The target was a STAS/SEC14 domain-containing protein from Hyphobacterium, possibly a single domain of it. The site lay mainly along a helix of hydrophobic and charged residues, with neighboring helices, a loop and a strand.

Target sequence: MPCTIRYLPEHNVFEMRTHGKMTVDEIAAYIPDCMARPEWNEDSQILGIASADADFSDFTIQGYSDVLIPAMVQARAGKYKGLKEAILVEKDLDLAIIKLFEMMATSGPDLKCCVFRDRDEAIAWLTSGD

Starting nanobody: QVQLVESGGGLVQAGGSLRLSCAASGYTSSIYTMGWFRQAPGKEREGVAAMAVKAGYTLYADSVKGRFTISRDKGKNTVYLQMDSLKPEDTATYYCAASDSRSRNIFGFQWGQGTQVTVSS

Backbone model:
């Protein structure tokens, strides 16, 4: 159930690509793992990728709200207030599933969060000033 | 672009049932998800149940799982929330929400005006 992290120096973006069955706790842990890498800086952004074989069956609304959202909020503390969430999905069903989790998550802090089917669009959004 | 109208709220005794309806109109061909939220006085708005209308995938808050059922009419942009075994804690204003396939932004939801549900003990 590996997640791979790849740094894109041309964009200052860290890709977190996930495969197969995964848990909310695993996804939440990869954010600080990216931030611990030597290439990480205050302008870095994170692109989460759910590969075509991604399996969300162990995700719950409670886990998303109580574990994943707080991890994303904590990552944005201090000088990282500009960190965005971009989620790239490789199939239409996963787009629907992610939008449902985003819809159902507890109304919390104002997070910039977008879901994409096109990788170049996701990276352009992450590196924009919006 | 999309208008959402909720109906079916009311007063019911604990243990009772209600069925909420949400009719979408206007520019509805691109609706991708629909769902129900609720907000009790002094509390944050919380998600209750939602569905991906094309795929039929559903999610429920743990507090309502097994008691509430979201469904839709085939061929219509109407979703329902069947609420059984109601508890006083379910008292809230219930809102319908929809997103469309063209929006990537989580702020792209359209909201209804809300319908009041009151559960007396």

Every structure and outcome here was computed, and no binder was made or tested. Numbering is sequential along each chain. Swaps always refer to the binder, and each candidate was compared with the reference, the best design up to that point.

## Candidate 1

Tyr57 to Arg and Leu59 to Gln in CDR2, with Arg104 to Ile in CDR3, altered a starting design that had no reliable placement on the target. The prediction: a worse binder. The variant also lacked a dependable pose, so contacts could not explain the decline.

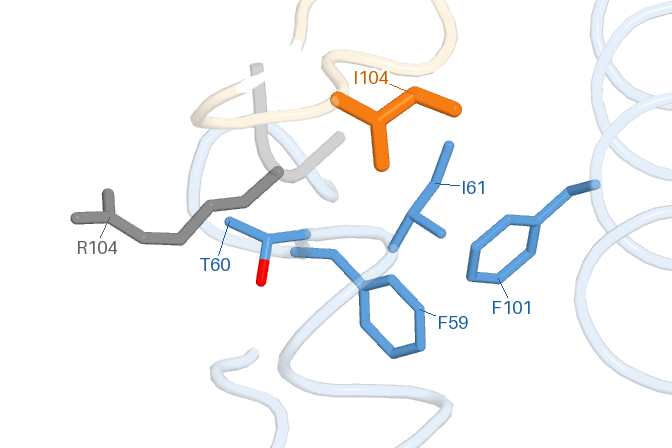
Arg104 to Ile near target Phe59, Ile61 and Phe101, with the old binder laid onto the new pose (old side chain gray, new orange, target residues blue). In every panel, a dashed line is a polar contact in that particular model; the discussion ignores those that don't recur across predictions.

## Candidate 2

Gly56 to Asp in CDR2 and Ser99 to Asp in CDR3 began from the same unplaced design. The pair likely favored complex formation in the model and was kept. Binder Asp99 formed a salt bridge with target Lys99, while Asp56 found no steady partner. The charge pair plausibly anchored the binder, though neither swap was tried alone.

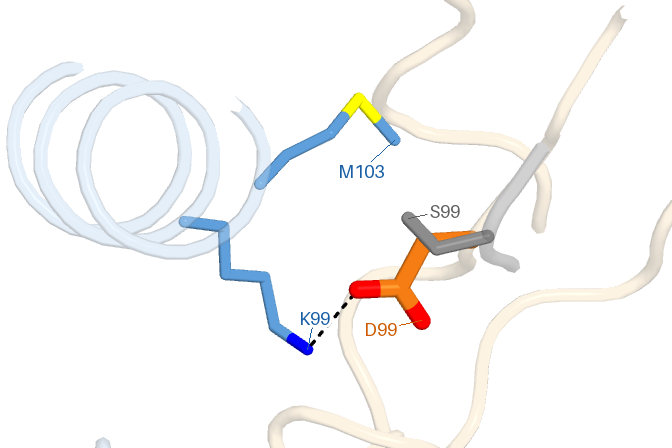
Ser99 to Asp beside target Lys99 and Met103.

## Candidate 3

Tyr32 to Ser changed a CDR1 residue without steady contacts, while Ile106 to His and Phe109 to Tyr changed CDR3 residues resting on target Glu102 and Met103, respectively. Predicted binding strength seemed about level with the reference, which stayed. Binder Tyr109 added a hydrogen bond to the target's Met103 backbone, but Ser32 and His106 only grazed the surface, and Arg104 lost its packing against target Cys114. Gains and losses may have cancelled.

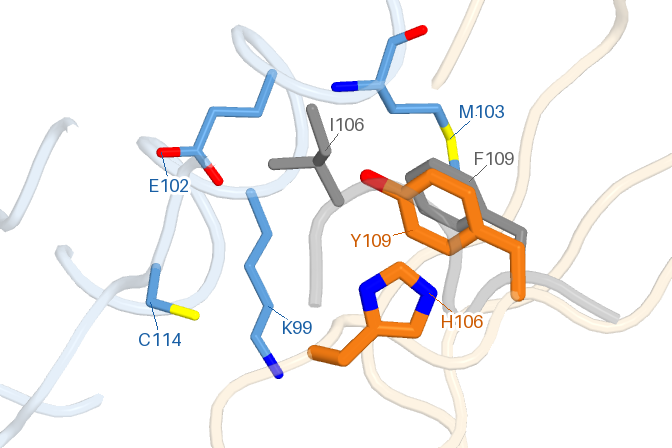
Ile106 to His and Phe109 to Tyr, overlaid in the new pose near target Glu102, Met103 and Cys114.

## Candidate 4

Tyr32 to Phe accompanied Met51 to Ile and Leu59 to Val in CDR2. Met51 had brushed target Leu100, and Leu59 had covered target Ile61, Leu100, Phe101 and Met104. The variant was expected to bind far more weakly than the reference. No reliable pose remained. Valine may have been too short for that hydrophobic patch, although the other swaps could have contributed.

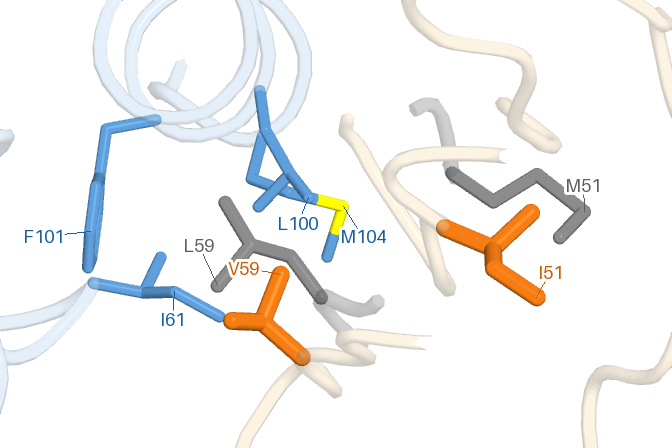
Leu59 to Val and Met51 to Ile near target Ile61, Leu100, Phe101 and Met104.

## Candidate 5

Ala55 to Val, at a CDR2 position grazing target Leu93, joined Ile106 to His and Phe109 to Tyr over target Glu102 and Met103. As computed, the set appeared to boost binding, and it was adopted. Binder Tyr109 hydrogen-bonded to the backbone of both target residues, and His106 lay against Glu102. Binder Tyr32 and Ala52 gained packing with target Ala96, as did Thr33 with target Met103. Val55 only brushed target Ala96, so retaining Tyr32 may help explain the difference from candidate 3.

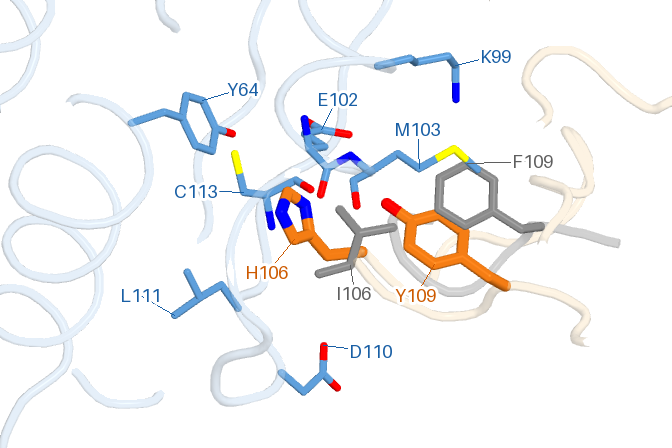
Ile106 to His and Phe109 to Tyr beside target Lys99, Glu102 and Met103.

## Candidate 6

The swaps were Tyr32 to Val, Ala52 to Trp and Arg104 to Lys. Tyr32 had covered target Leu95, Ala96 and Lys99, Ala52 had met target Ala96 and Leu100, and Arg104 had skimmed target Cys114 and Trp125. The modelled result: a much worse binder. Its placement became uncertain, perhaps because tryptophan could not fit where alanine had faced the helix.

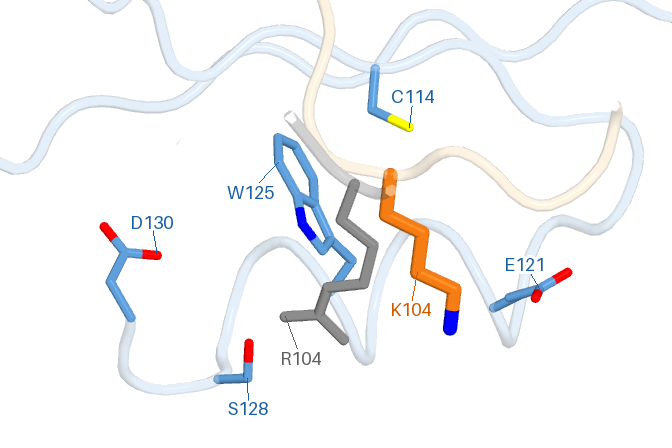
Arg104 to Lys near target Cys114, Glu121 and Trp125.

## Candidate 7

Ala52 to Leu, Ala98 to Ile and Asp99 to Phe replaced the alanine facing target Ala96, another grazing target Met103, and the salt-bridging acid. Together they likely disfavored complex formation, by a large predicted margin. The binder shifted, with Leu52 reaching target Ile97 and Tyr32 losing its packing. Binder Phe99 lay against target Lys99 but could not pair with its charge. Added bulk and the missing bridge probably outweighed several new hydrogen bonds.

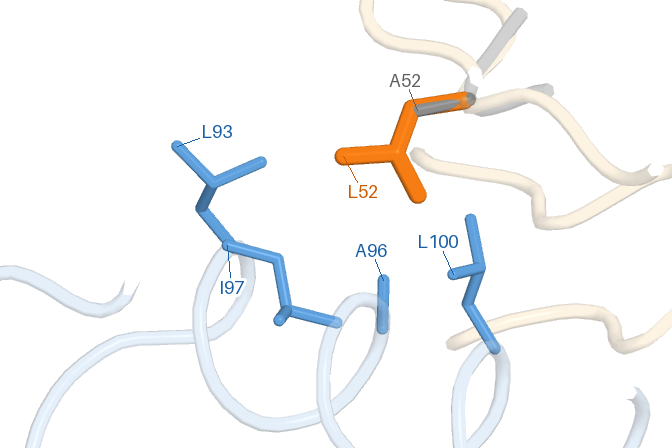
Ala52 to Leu, overlaid in the new pose near target Ala96, Ile97 and Leu100.

## Candidate 8

Tyr57 to Val removed a ring spanning target Leu93, Ile97 and Leu100, while Leu59 to Ile reshaped the residue over the adjoining hydrophobic patch. Computed binding strength seemed level with the reference, and neither swap was kept. Ile59 retained all of leucine's partners, whereas Val57 held only target Leu100. Both positions apparently tolerated these hydrophobic alternatives.

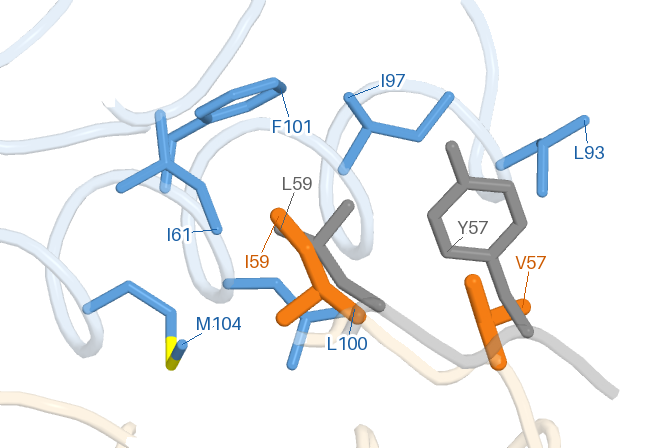
Leu59 to Ile and Tyr57 to Val near target Ile61, Leu93, Ile97 and Leu100.

## Candidate 9

Tyr32 to Asn replaced the ring over target Leu95, Ala96 and Lys99, alongside Leu59 to Ile on the hydrophobic patch. The variant was predicted to show weaker binding than the reference. Asn32 made no steady contact, Ile59 lost target Met104, Thr33 lost target Met103, and the salt bridge disappeared. Since candidate 8 had tolerated Ile59, losing the ring seemed the likelier cause.

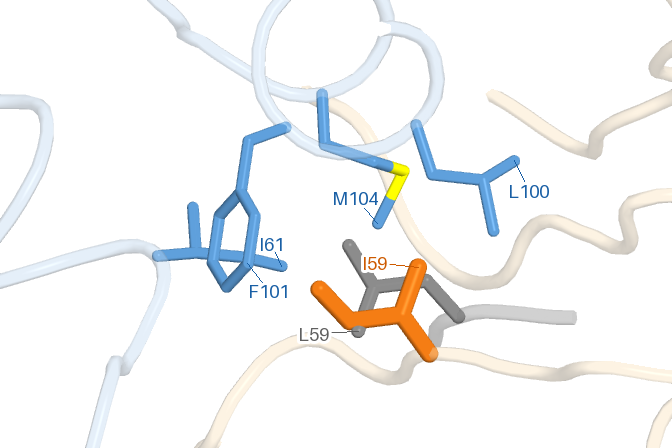
Leu59 to Ile among target Ile61, Leu100, Phe101 and Met104.

## Candidate 10

Val55 to Arg and Arg104 to Tyr changed residues lightly touching target Ala96 and Cys114, respectively, with Leu59 to Ile again on the patch. In the model, these swaps appeared to compromise binding severely. Arg55 met target Leu93 and Tyr104 hydrogen-bonded to target Arg117, but the pose moved, costing binder Ala52 and Tyr57 some packing. The new contacts may have come at the expense of the central fit.

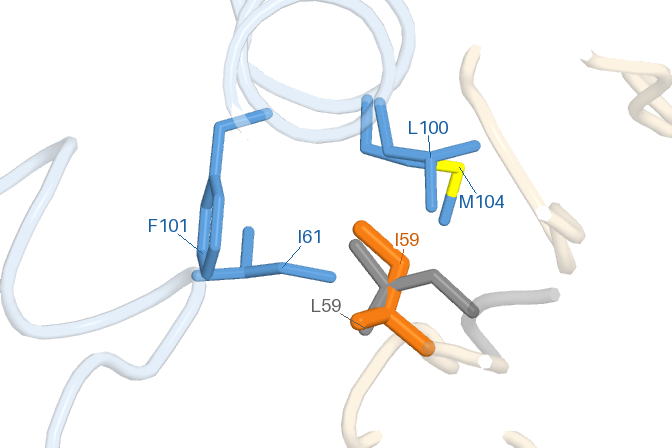
Leu59 to Ile facing target Ile61, Leu100, Phe101 and Met104.

## Candidate 11

Val53 to Thr in CDR2 and Ser103 to Pro in CDR3 changed residues without steady partners, while Arg104 to Leu changed one skimming target Cys114 and Trp125. The prediction: a better binder, which became the reference. Leu104 rested against target Phe116 and Pro103 brushed target Lys99 and Val115, though Ala52 loosened from target Ala96. Added hydrophobic contact or a loop stiffened by proline could have helped.

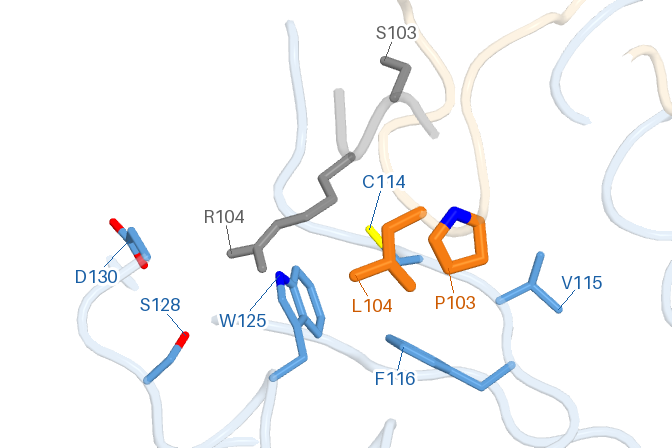
Arg104 to Leu and Ser103 to Pro near target Cys114, Val115 and Phe116.

## Candidate 12

Met34 to Ile in CDR1 and Ser101 to Lys in CDR3 replaced residues grazing target Met103 and Lys99, respectively, while Leu104 to Arg reverted the residue on target Phe116. The combination likely favored complex formation, as modelled, and was carried forward. Binder Lys101 lay against target Leu95, presumably through its hydrocarbon stem, and the binder's Arg102 backbone hydrogen-bonded to target Lys99. These gains may have outweighed lighter contact at position 104 and Leu59's loss of target Ile61.

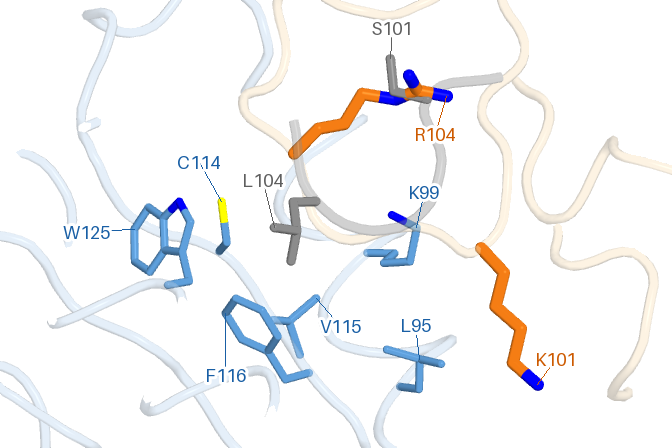
Leu104 to Arg and Ser101 to Lys near target Leu95, Lys99 and Phe116.

## Candidate 13

Tyr57 to Val and Leu59 to Ile, both over target Leu100, came with Ala98 to Leu beside target Met103. Predicted binding strength seemed far lower than for the reference. Val57 again held only target Leu100, binder Asp100 lost its backbone bond to target Lys99, and Lys101 left target Leu95. The first two swaps had been neutral on an earlier reference, suggesting that Leu98 distorted CDR3.

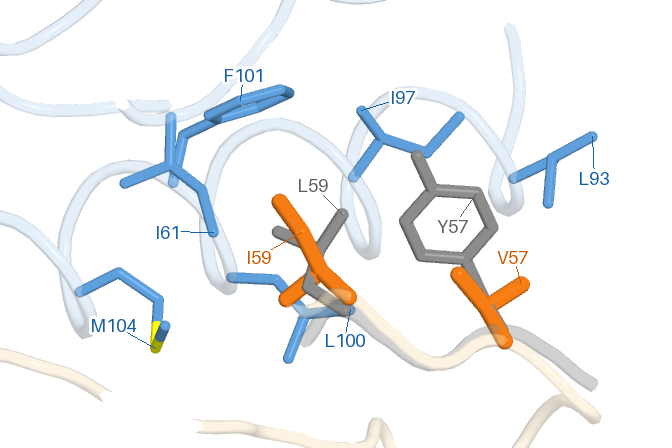
Leu59 to Ile and Tyr57 to Val beside target Leu93, Leu100, Phe101 and Met104.

## Candidate 14

Ile34 to Phe, Lys101 to Ser and Tyr109 to Phe altered, in turn, a faint contact with target Met103, packing against target Leu95 and a hydrogen bond to the target's Met103 backbone. Much weaker binding than the reference was expected, and the pose became unreliable. Ser101 and Phe109 had both occurred in well-placed designs, so suspicion fell on the bulky Phe34, at a position that usually points into the nanobody core.

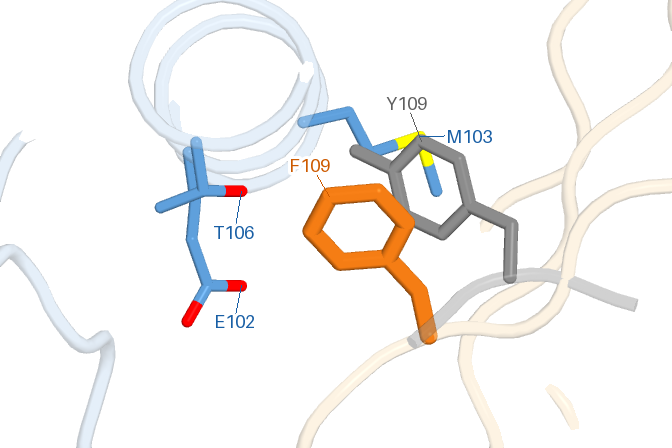
Tyr109 to Phe near target Glu102, Met103 and Thr106.

## Candidate 15

Ala50 to Thr changed a CDR2 residue set against target Met104, and Phe107 to Leu changed a CDR3 residue without steady target contact. By the calculation, the pair appeared to compromise binding greatly, leaving no dependable pose. Branched threonine may have crowded the interface, or the phenylalanine may have supported the binder's own loop.

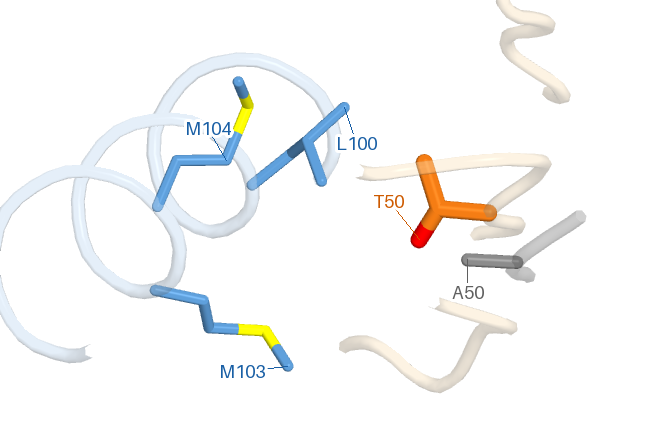
Ala50 to Thr beside target Leu100, Met103 and Met104.

## Candidate 16

Ile34 to Leu and Tyr109 to Val changed two neighbors of target Met103, while Tyr57 to Gly removed the side chain over target Leu93, Ile97 and Leu100. The computed verdict: a far worse binder. Leu34 and Gly57 had no steady partners, Val109 packed without the hydrogen bond, and the binder slid, pulling Tyr32 off target Ala96 and Lys99. The two replaced tyrosines had probably helped fix its position.

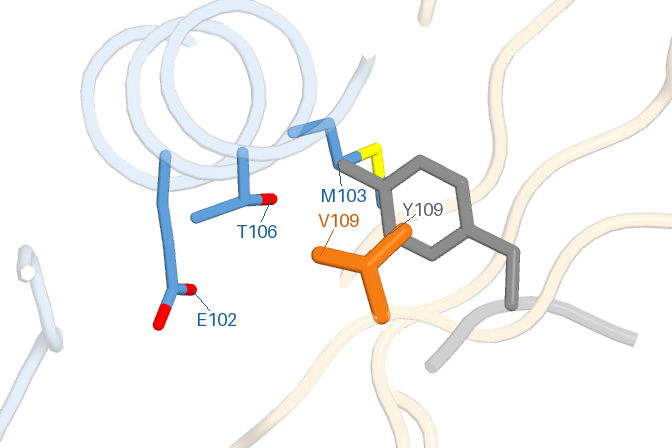
Tyr109 to Val near target Glu102, Met103 and Thr106.

## Candidate 17

Ala52 to Ser changed a residue grazing target Ala96 and Leu100, while Asn105 to Trp and Tyr109 to His replaced hydrogen-bond partners of target Asp110 and Met103. The set likely disfavored complex formation, with a large predicted loss. Trp105 reached target Phe116 and Trp125, and His109 stayed against target Met103, but both bonds vanished and the pose shifted. Extra aromatic surface apparently could not replace those directional contacts.

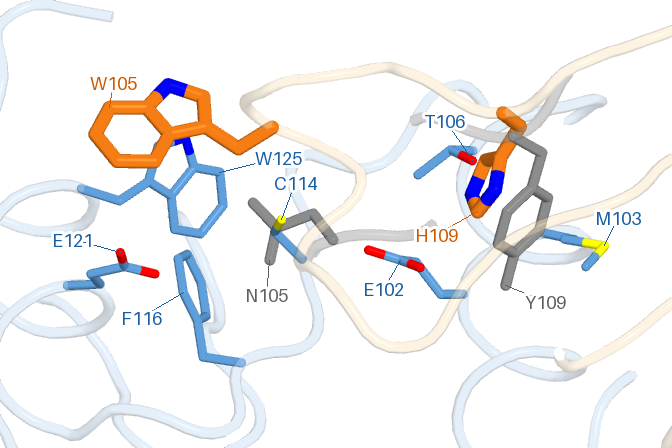
Asn105 to Trp and Tyr109 to His, overlaid in the new pose near target Met103, Phe116 and Trp125.

## Candidate 18

Ala98 to Ile and Asp99 to Ile replaced the residue grazing target Met103 and the acid paired with target Lys99. Modelled binding strength seemed far below that of the reference. Ile99 touched both target residues, but the salt bridge was gone, along with binder Asp100's backbone bond and Lys101's packing. Lost charge pairing and a crowded CDR3 base were both plausible causes.

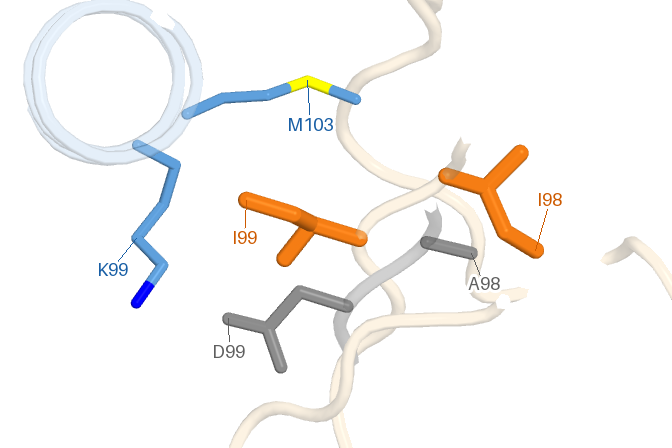
Asp99 to Ile and Ala98 to Ile beside target Lys99 and Met103.

## The final design

Candidate 12 was the best overall, combining the swaps retained from candidates 2, 5 and 11 with its own. It had a confidently modelled interface and was predicted to bind far better than the start.

Final sequence: QVQLVESGGGLVQAGGSLRLSCAASGYTSSIYTIGWFRQAPGKEREGVAAMATKVDYTLYADSVKGRFTISRDKGKNTVYLQMDSLKPEDTATYYCAADDKRPRNHFGYQWGQGTQVTVSS

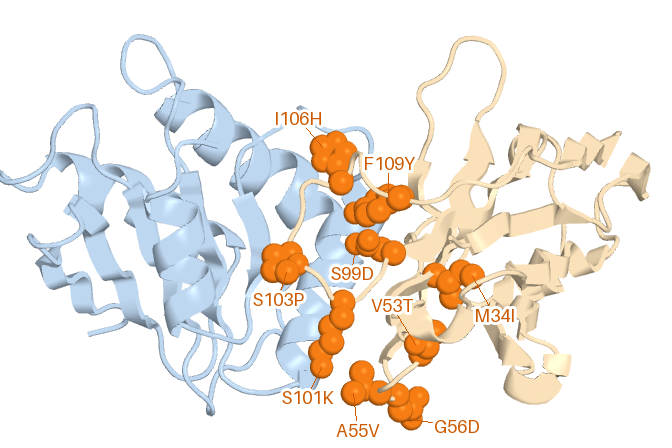
The final complex, with the target pale blue, the binder pale orange and side chains that differ from the start as orange spheres.

## What the target wanted

The predictions favored hydrophobic cover along the target helix from Leu93 to Met104, supplied by binder Tyr32, Thr33, Ala50, Val55, Tyr57, Leu59, Lys101 and framework Phe37. Tyr32 also hydrogen-bonded to the target's Asp92 backbone, and Pro103 rested on target Phe116. Positions 57 and 59 accepted valine and isoleucine in one setting, without gain.

They also favored specific polar partners: an acid at binder position 99 for target Lys99, supported by backbone bonds from binder Asp100 and Arg102, a tyrosine at 109 for the target's Met103 backbone, and an asparagine at 105 for target Asp110.

Because swaps came in groups, the cautions remained inferences. The predictions favored keeping binder positions 50, 52 and 98 as small as alanine, and avoiding an aromatic ring at 34, a hydrophobic residue at 99, smaller side chains at 32 or 109, and new peripheral contacts that moved the binder from its seat on the helix.